Designing a nanobody against a DUF1801 protein

The target is a bacterial DUF1801 domain-containing protein: MSASPIDTYLAALPEVPRATLEQLRRDILAVVPDAEEGMSYSVPAFRLDGKLIAGFSAAKGHLSYLPHSGTVLAGMPAEALAGYTWSKGALKFALDAPLPRELVERLIAARRAELGVAGADGTRPG

The starting nanobody, numbered sequentially along its chain, is: EVQLVESGGGLVQAGGSLRLSCVASGISASIDFAAWYRQPPGNERDWVATIFGKYAVYADSVKGRFTVSRDNAKNTLYLQMNSLEPEDTATYYCWDFKRRIWGQGTLVTVSS

In silico complex, binder last:
């Protein structure tokens, strides 16, 4: 496959934020190997069964993890998000400080459970 | 006021099984979006599994051994733990996403 839209997005970033988001991309795919990479609203997005499970974006002064859910971030225990600025739609992190893989795993797990998408170890798929 | 109460912990030999319960009590107490966490002695809480409705997702360290389920009539969340290992020794907590509360925990000790 030729360069993906995510490859193009990341290539346009300065070296440090690019490396940080490359790590997040790797962590998302490690958590959900079957995720389909793509774009949503002009930023990187990851889908299972056509449904958005994660995404990210870069701004000049920070990076954002995008849960694509109004409930995932708001429902996390306070200690899981300690030290981060966040809203219902975005978890901000530093240009040079990747999110811990364990946090990425929890965020994606909550979203997959919320959606009931394939690949979740649930009691029953839809 | 809603409270979560975990139970079912205890001492078990490696290879054994335990079933933990998390009961929500209080007015309109239902558990829909929840998680199990565990805190090994001297360590931080580790994520175990998350459930929403009938779907659950598990941490890699427990996949295939642990199963989360719900009984809506009893407002109870369960964690079935099979093939237990000494590394599973921890205090187990349930977390309610909606109410943002922890239970008080139940201790599981797995002896070798």
């Amino acid at each position: 496959m030729s360069a993906s839209p995510i490859d193009t997005y990341l290539a346009a970033l300065p070296e440090v934020p690019r490396a940080t988001l490359e790590q997040l991309r790797r962590d998302i795919l490690a958590v959900v190997p079957d995720a389909e990479e793509g774009m949503s609203y002009s930023v990187p997005a990851f889908r299972l069964d056509g449904k958005l499970i994660a995404g990210f974006s870069a701004a000049k002064g920070h990076l954002s993890y995008l849960p694509h859910s109004g409930t995932v971030l708001a429902g996390m225990p306070a200690e899981a998000l300690a030290g981060y600025t966040w809203s219902k739609g975005a978890l901000k992190f530093a240009l040079d400080a990747p999110l811990p893989r364990e946090l990425v795993e929890r965020l994606i797990a909550a979203r997959r459970a919320e959606l009931g998408v394939a690949g979740a170890d649930g009691t029953r798929p839809g | 006021e809603v409270q979560l109460v975990e139970s079912g912990g205890g001492l078990v030999q490696a290879g054994g099984s335990l079933r933990l319960s998390c009961v929500a009590s209080g007015i309109s107490a239902s558990i829909d979006f929840a998680a199990w966490y565990r805190q090994p002695p001297g360590n931080e809480r580790d994520w175990v599994a998350t459930i929403f409705g009938k779907y659950a997702v598990y941490a890699d360290s427990v996949k295939g051994r642990f199963t989360v389920s719900r009984d809506n009539a009893k407002n109870t969340l369960y964690l079935q733990m099979n093939s237990l290992e000494p590394e599973d020794t921890a205090t187990y907590y349930c977390w309610d996403f909606k109410r943002r509360i922890w239970g008080q925990g139940t201790l599981v000790t797995v002896s070798s």

The structures and effects described here are unverified predictions from a model, not measurements.

Design 1. The starting nanobody is our reference, and its CDR2 residue F52 rests on the target's helical A113 and E114. Does F52→I cost us any binding? Prediction: yes, a great deal. The model cannot place the variant reliably. A branched side chain probably cannot cover this helix as the flat ring does.

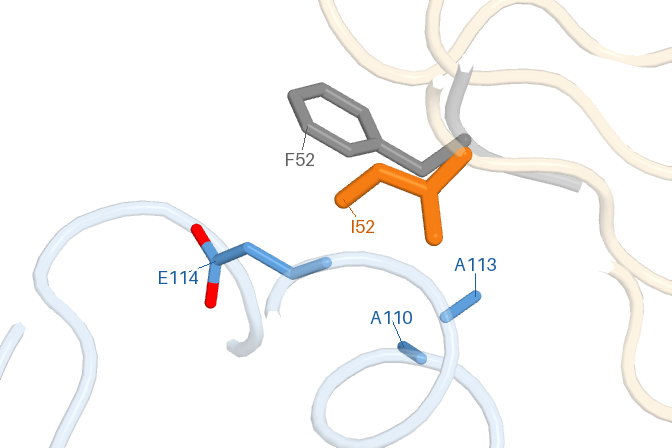
F52→I laid onto the reference pose near target A110, A113 and E114, with the old side chain gray, the new one orange and target residues blue. Dashes in these pictures mark polar contacts in a single prediction; some don't hold up in repeat predictions, and the text doesn't count them.

Design 2. I51, in CDR2, only grazes target A113. Which binds more strongly, I51→K or the reference? Prediction: the reference, by far. No dependable binding mode emerges. So little contact cannot explain the loss; isoleucine may instead support the nanobody's own fold.

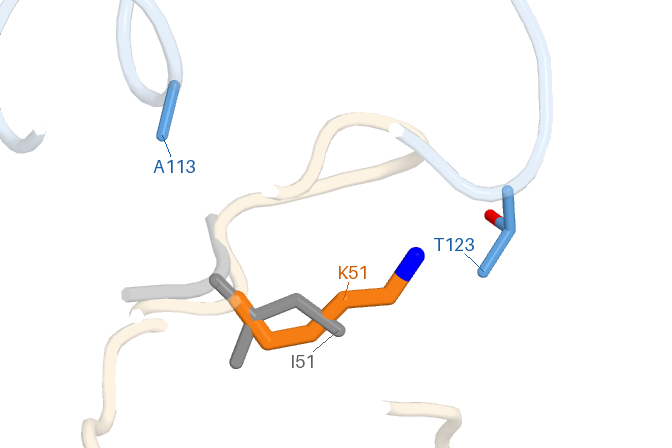
I51→K on the reference pose, with target A113 and T123.

Design 3. Y58, in CDR2, has no lasting contact with the target. Would the nanobody bind better or worse after Y58→K? Prediction: much worse, with an uncertain pose. The contacts do not say why, and placing a positive charge near target D121 brings no apparent reward.

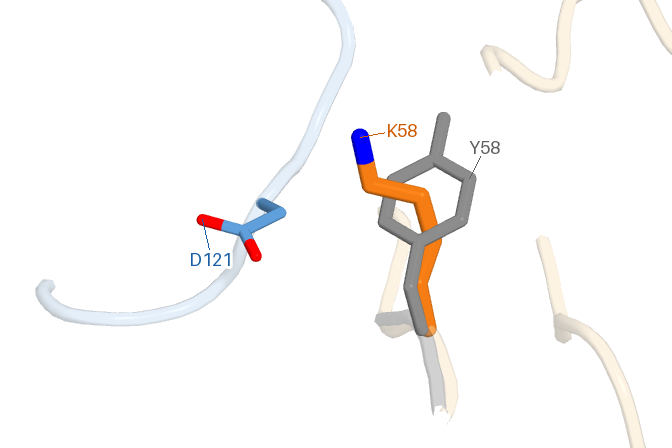
Y58→K on the reference pose, with target D121.

Design 4. In CDR2, K54 sits near the like-charged target R124, while V57 lies against target A109 and R112. Should K54→P + V57→N keep, gain or lose binding? Prediction: likely a heavy loss, with no settled pose. Proline may strain the loop, or polar asparagine may suit the greasy contact poorly; the pair cannot be separated.

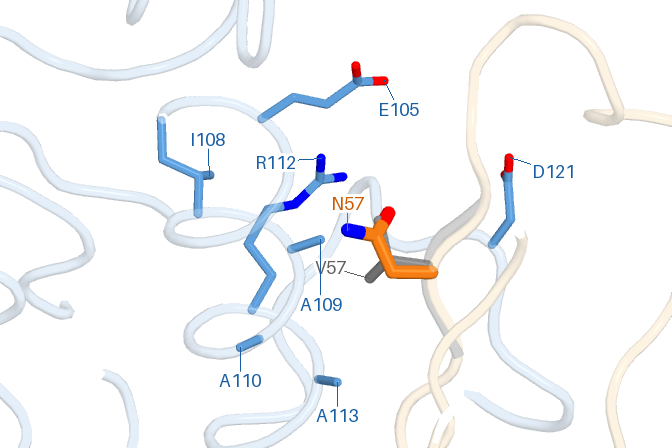
V57→N on the reference pose, with target A109, R112 and A113.

Design 5. Y55, in CDR2, leans on target G116, R124 and P125. Is there a price for Y55→K? Prediction: yes, a steep one. The variant's placement is unreliable. A charged side chain may be unwelcome here, particularly a positive one beside target R124.

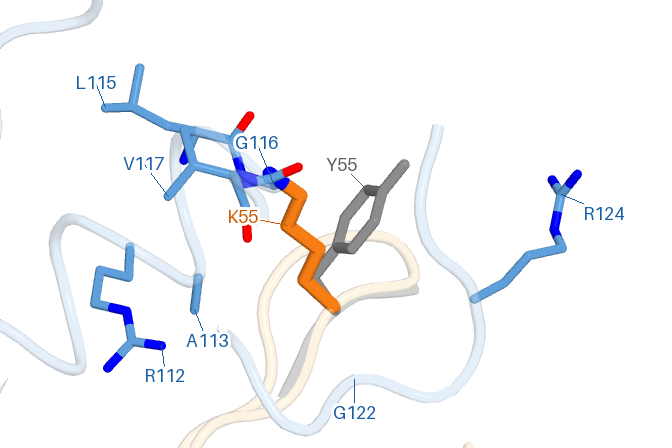
Y55→K on the reference pose, with target A113, G116 and R124.

Design 6. CDR2's A56 brushes target A120, G122 and T123, and CDR3's R100 hydrogen-bonds to the backbone of target A74. How does A56→G + R100→Y rank against the reference? Prediction: far weaker, with no clear binding mode. Tyrosine may fail to reproduce arginine's hydrogen bond, or glycine may loosen CDR2.

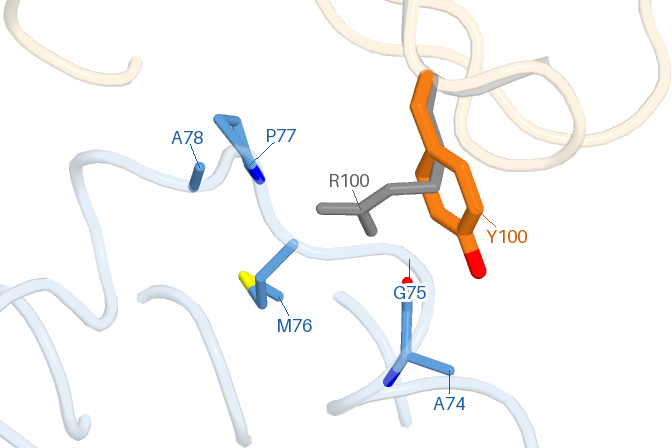
R100→Y on the reference pose, with target A74, G75 and M76.

Design 7. F52 covers target A113 and E114, and CDR3's F97 nestles against target G75, M76 and A110. Is binding better or worse after F52→I + F97→H? Prediction: much worse, and the pose is doubtful. F52→I was already very costly alone, so we learn little about histidine.

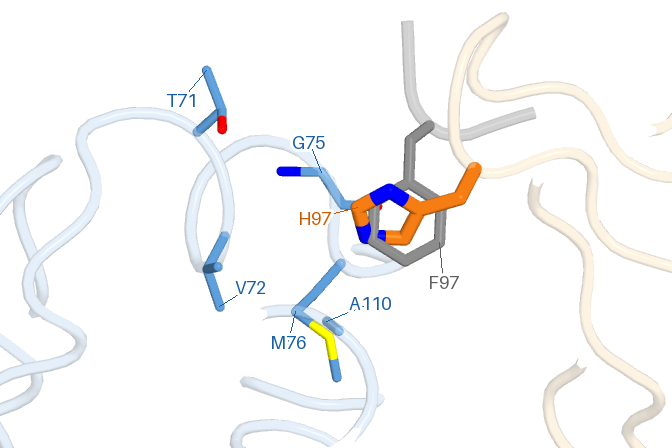
F97→H with target V72, G75, M76 and A110.

Design 8. Binder K54 lies near target R124, and binder Y55 touches target G116, R124 and P125. What should we expect of K54→L + Y55→E? Prediction: a large loss of binding, without a trustworthy pose. Removing a repulsion and offering arginine an acid sounds attractive, but position 55 may dislike either charge. Leucine could also be responsible.

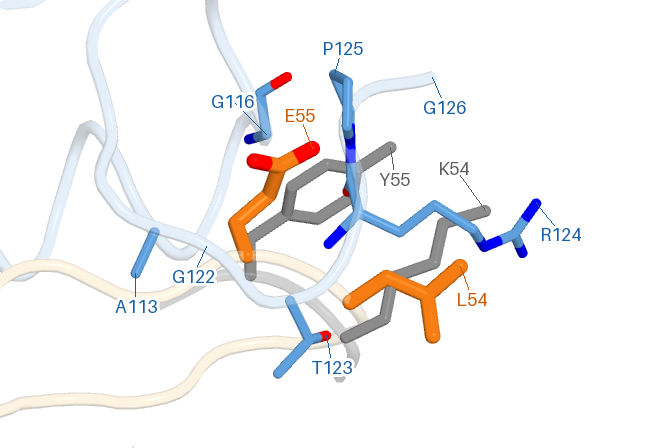
K54→L + Y55→E on the reference pose, with target G116, R124 and P125.

Design 9. CDR1's F33 presses on target A110, and binder I51 just reaches target A113. Does F33→W + I51→T give up any binding? Prediction: yes, clearly, though less than the earlier substitutions. The pose is again uncertain. Tryptophan may crowd the helix, or threonine may give CDR2 less support.

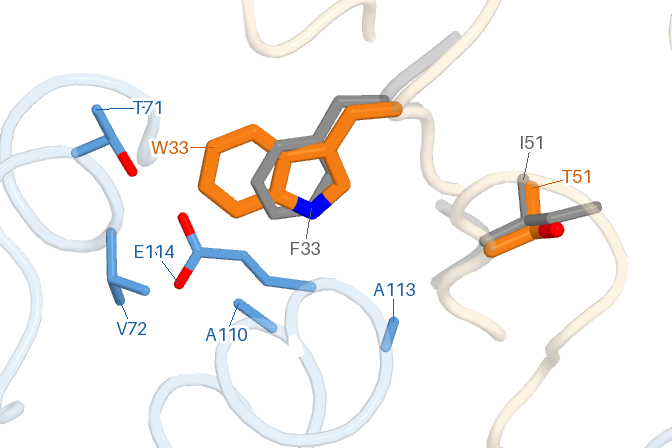
F33→W + I51→T with target A110, A113 and E114.

Design 10. CDR1's S28 makes no regular target contact, while binder V57 meets target A109 and R112. Which is stronger, S28→G + V57→F or the reference? Prediction: the reference, by a wide margin. The variant finds no convincing position. Phenylalanine may be too bulky for valine's place, although glycine's effect is not isolated.

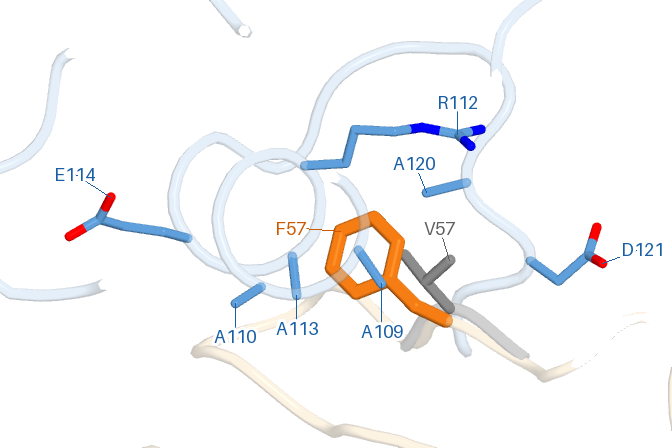
V57→F on the reference pose, with target A109, R112 and A113.

Design 11. CDR2's T50 touches target A110. CDR3's W95 lies across target G75, M76 and P77 and hydrogen-bonds to the G75 backbone. Would T50→G + W95→A help or hurt binding? Prediction: hurt it badly, leaving the pose unresolved. Both substitutions strip away contact surface, and alanine cannot supply the indole's hydrogen bond.

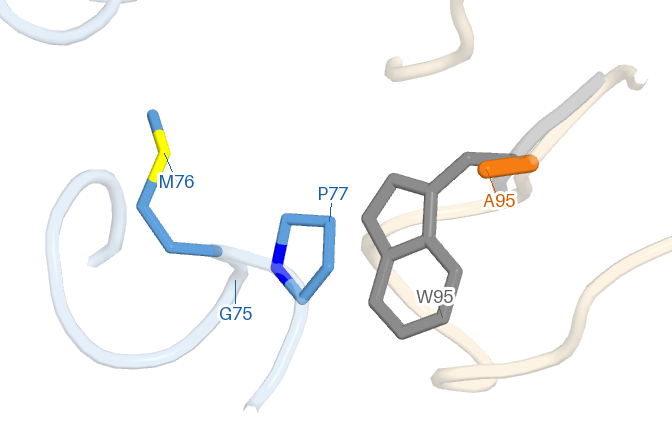
W95→A on the reference pose, with target G75, M76 and P77.

Design 12. Binder I51 skims target A113, and binder R100 bonds to the backbone of target A74. Is I51→R + R100→S expected to keep, gain or lose binding? Prediction: likely to lose much of it, with no reliable placement. Arginine at 51 may be disruptive as lysine was, and serine is probably too short to reach that backbone.

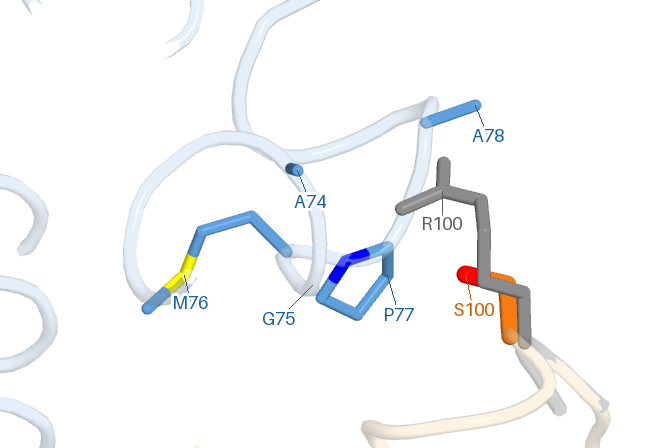
R100→S on the reference pose, with target A74, G75 and M76.

Design 13. Neither G53 nor Y58, both in CDR2, touches the target consistently. Does G53→M + Y58→M cost us anything? Prediction: no, it gains binding, and this design becomes the reference. M53 makes no lasting contact and M58 only brushes target D121, so the contacts leave the gain unexplained. Neither methionine can take the credit alone.

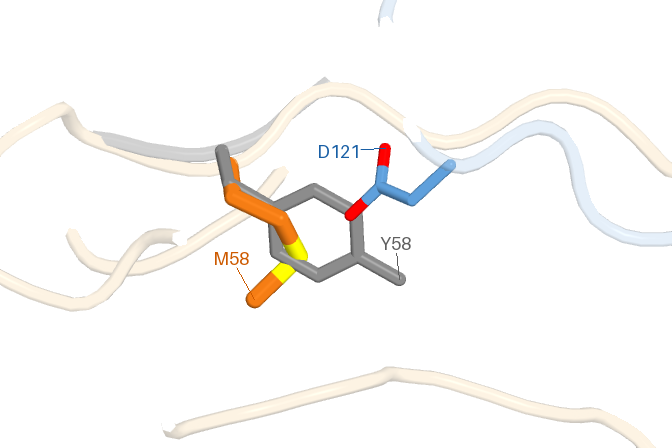
Y58→M with target D121.

Design 14. Binder F97 sits against target G75, M76 and A110. Which binds more strongly, F97→S or the new reference? Prediction: the reference, by far. The variant has no credible pose. Small, polar serine probably leaves a gap where the ring bridged two stretches of the target.

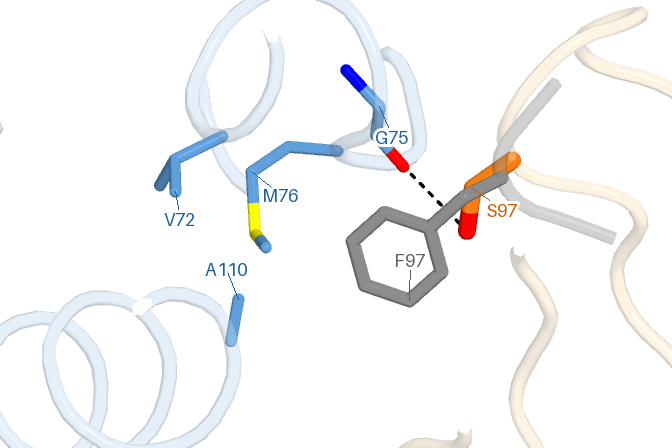
F97→S with target V72, G75, M76 and A110.

Design 15. In the current reference, binder Y55 rests on target A113 and G116. Would binding be better or worse after Y55→H? Prediction: better, so histidine is carried forward. H55 keeps both contacts, while binder K54 stops touching target P125. A smaller, polar, mostly uncharged side chain may fit the end of this helix more comfortably.

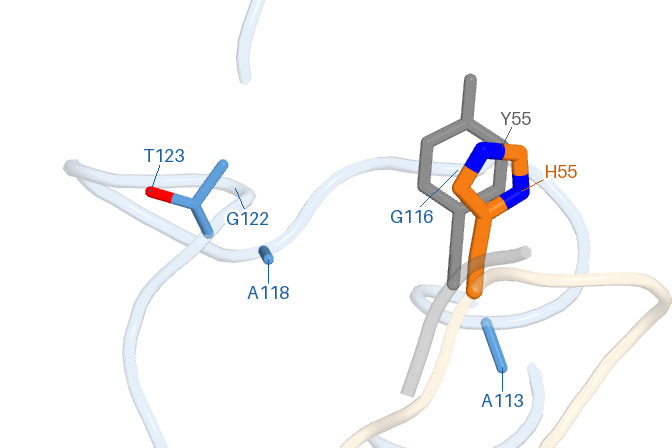
Y55→H with target A113, G116 and A118.

Design 16. Binder K54 now has no steady partner on the target, and binder H55 touches target A113 and G116. Should K54→S + H55→N keep, gain or lose binding? Prediction: likely to gain, and both substitutions are kept. N55 preserves those contacts and adds a hydrogen bond to the backbone of target A113, while S54 has no lasting contact. An amide suits backbone groups left exposed at a helix end, which may explain the gain, though serine could contribute.

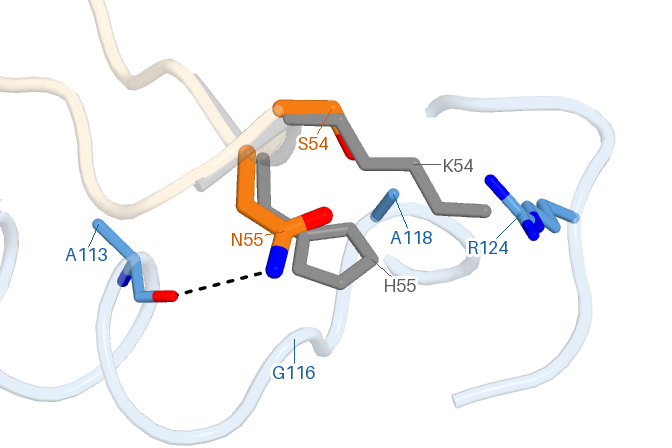
K54→S + H55→N with target A113, G116 and R124.

Design 16 is the best overall, with a confidently modelled interface and far stronger predicted binding than the start. It carries G53→M + K54→S + Y55→N + Y58→M, all in CDR2.

Its sequence is: EVQLVESGGGLVQAGGSLRLSCVASGISASIDFAAWYRQPPGNERDWVATIFMSNAVMADSVKGRFTVSRDNAKNTLYLQMNSLEPEDTATYYCWDFKRRIWGQGTLVTVSS

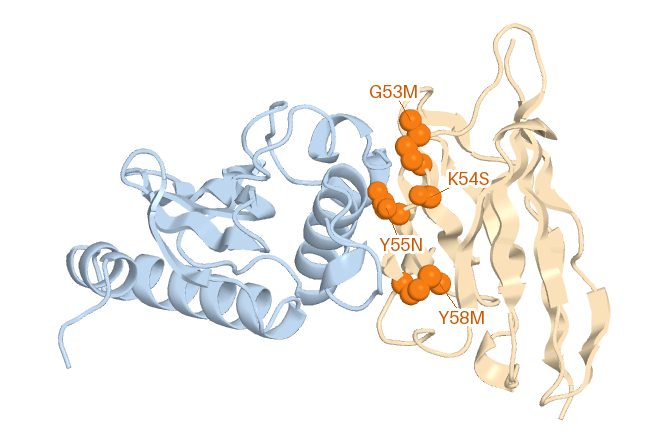
The final complex, with the target pale blue, the nanobody pale orange and side chains that differ from the start as orange spheres.

What does this target want? The predictions favor covering its alanine-rich helix, from E105 to E114, with largely nonpolar side chains: binder F33 and T50 on target A110, binder W47 on target E105, R106 and A109, binder F52 on target A113 and E114, and a compact binder V57 on target A109, R112 and A113. The neighboring target stretch around G75, M76 and P77 takes the rings of binder W95, F97, Y37 and W102. Phenylalanine at 52 and 97 has the most direct support, since each was replaced alone at great predicted cost.

The modelled interface also uses hydrogen bonds to the target's backbone, from binder W95 to G75, binder R100 to A74 and M76, and binder N55 to A113. Binder Y37 hydrogen-bonds to target R106, and binder K63 forms a salt bridge with target D121, though these pairings were never tested by substitution.

The predictions favor a small, neutral, polar residue at binder position 55, and methionine at 53 and 58 as a pair. They argue against lysine at 51, 55 or 58 and against shrinking the central aromatics. More tentatively, because those substitutions came in pairs, they also discourage an acid at 55 and replacing V57 or R100.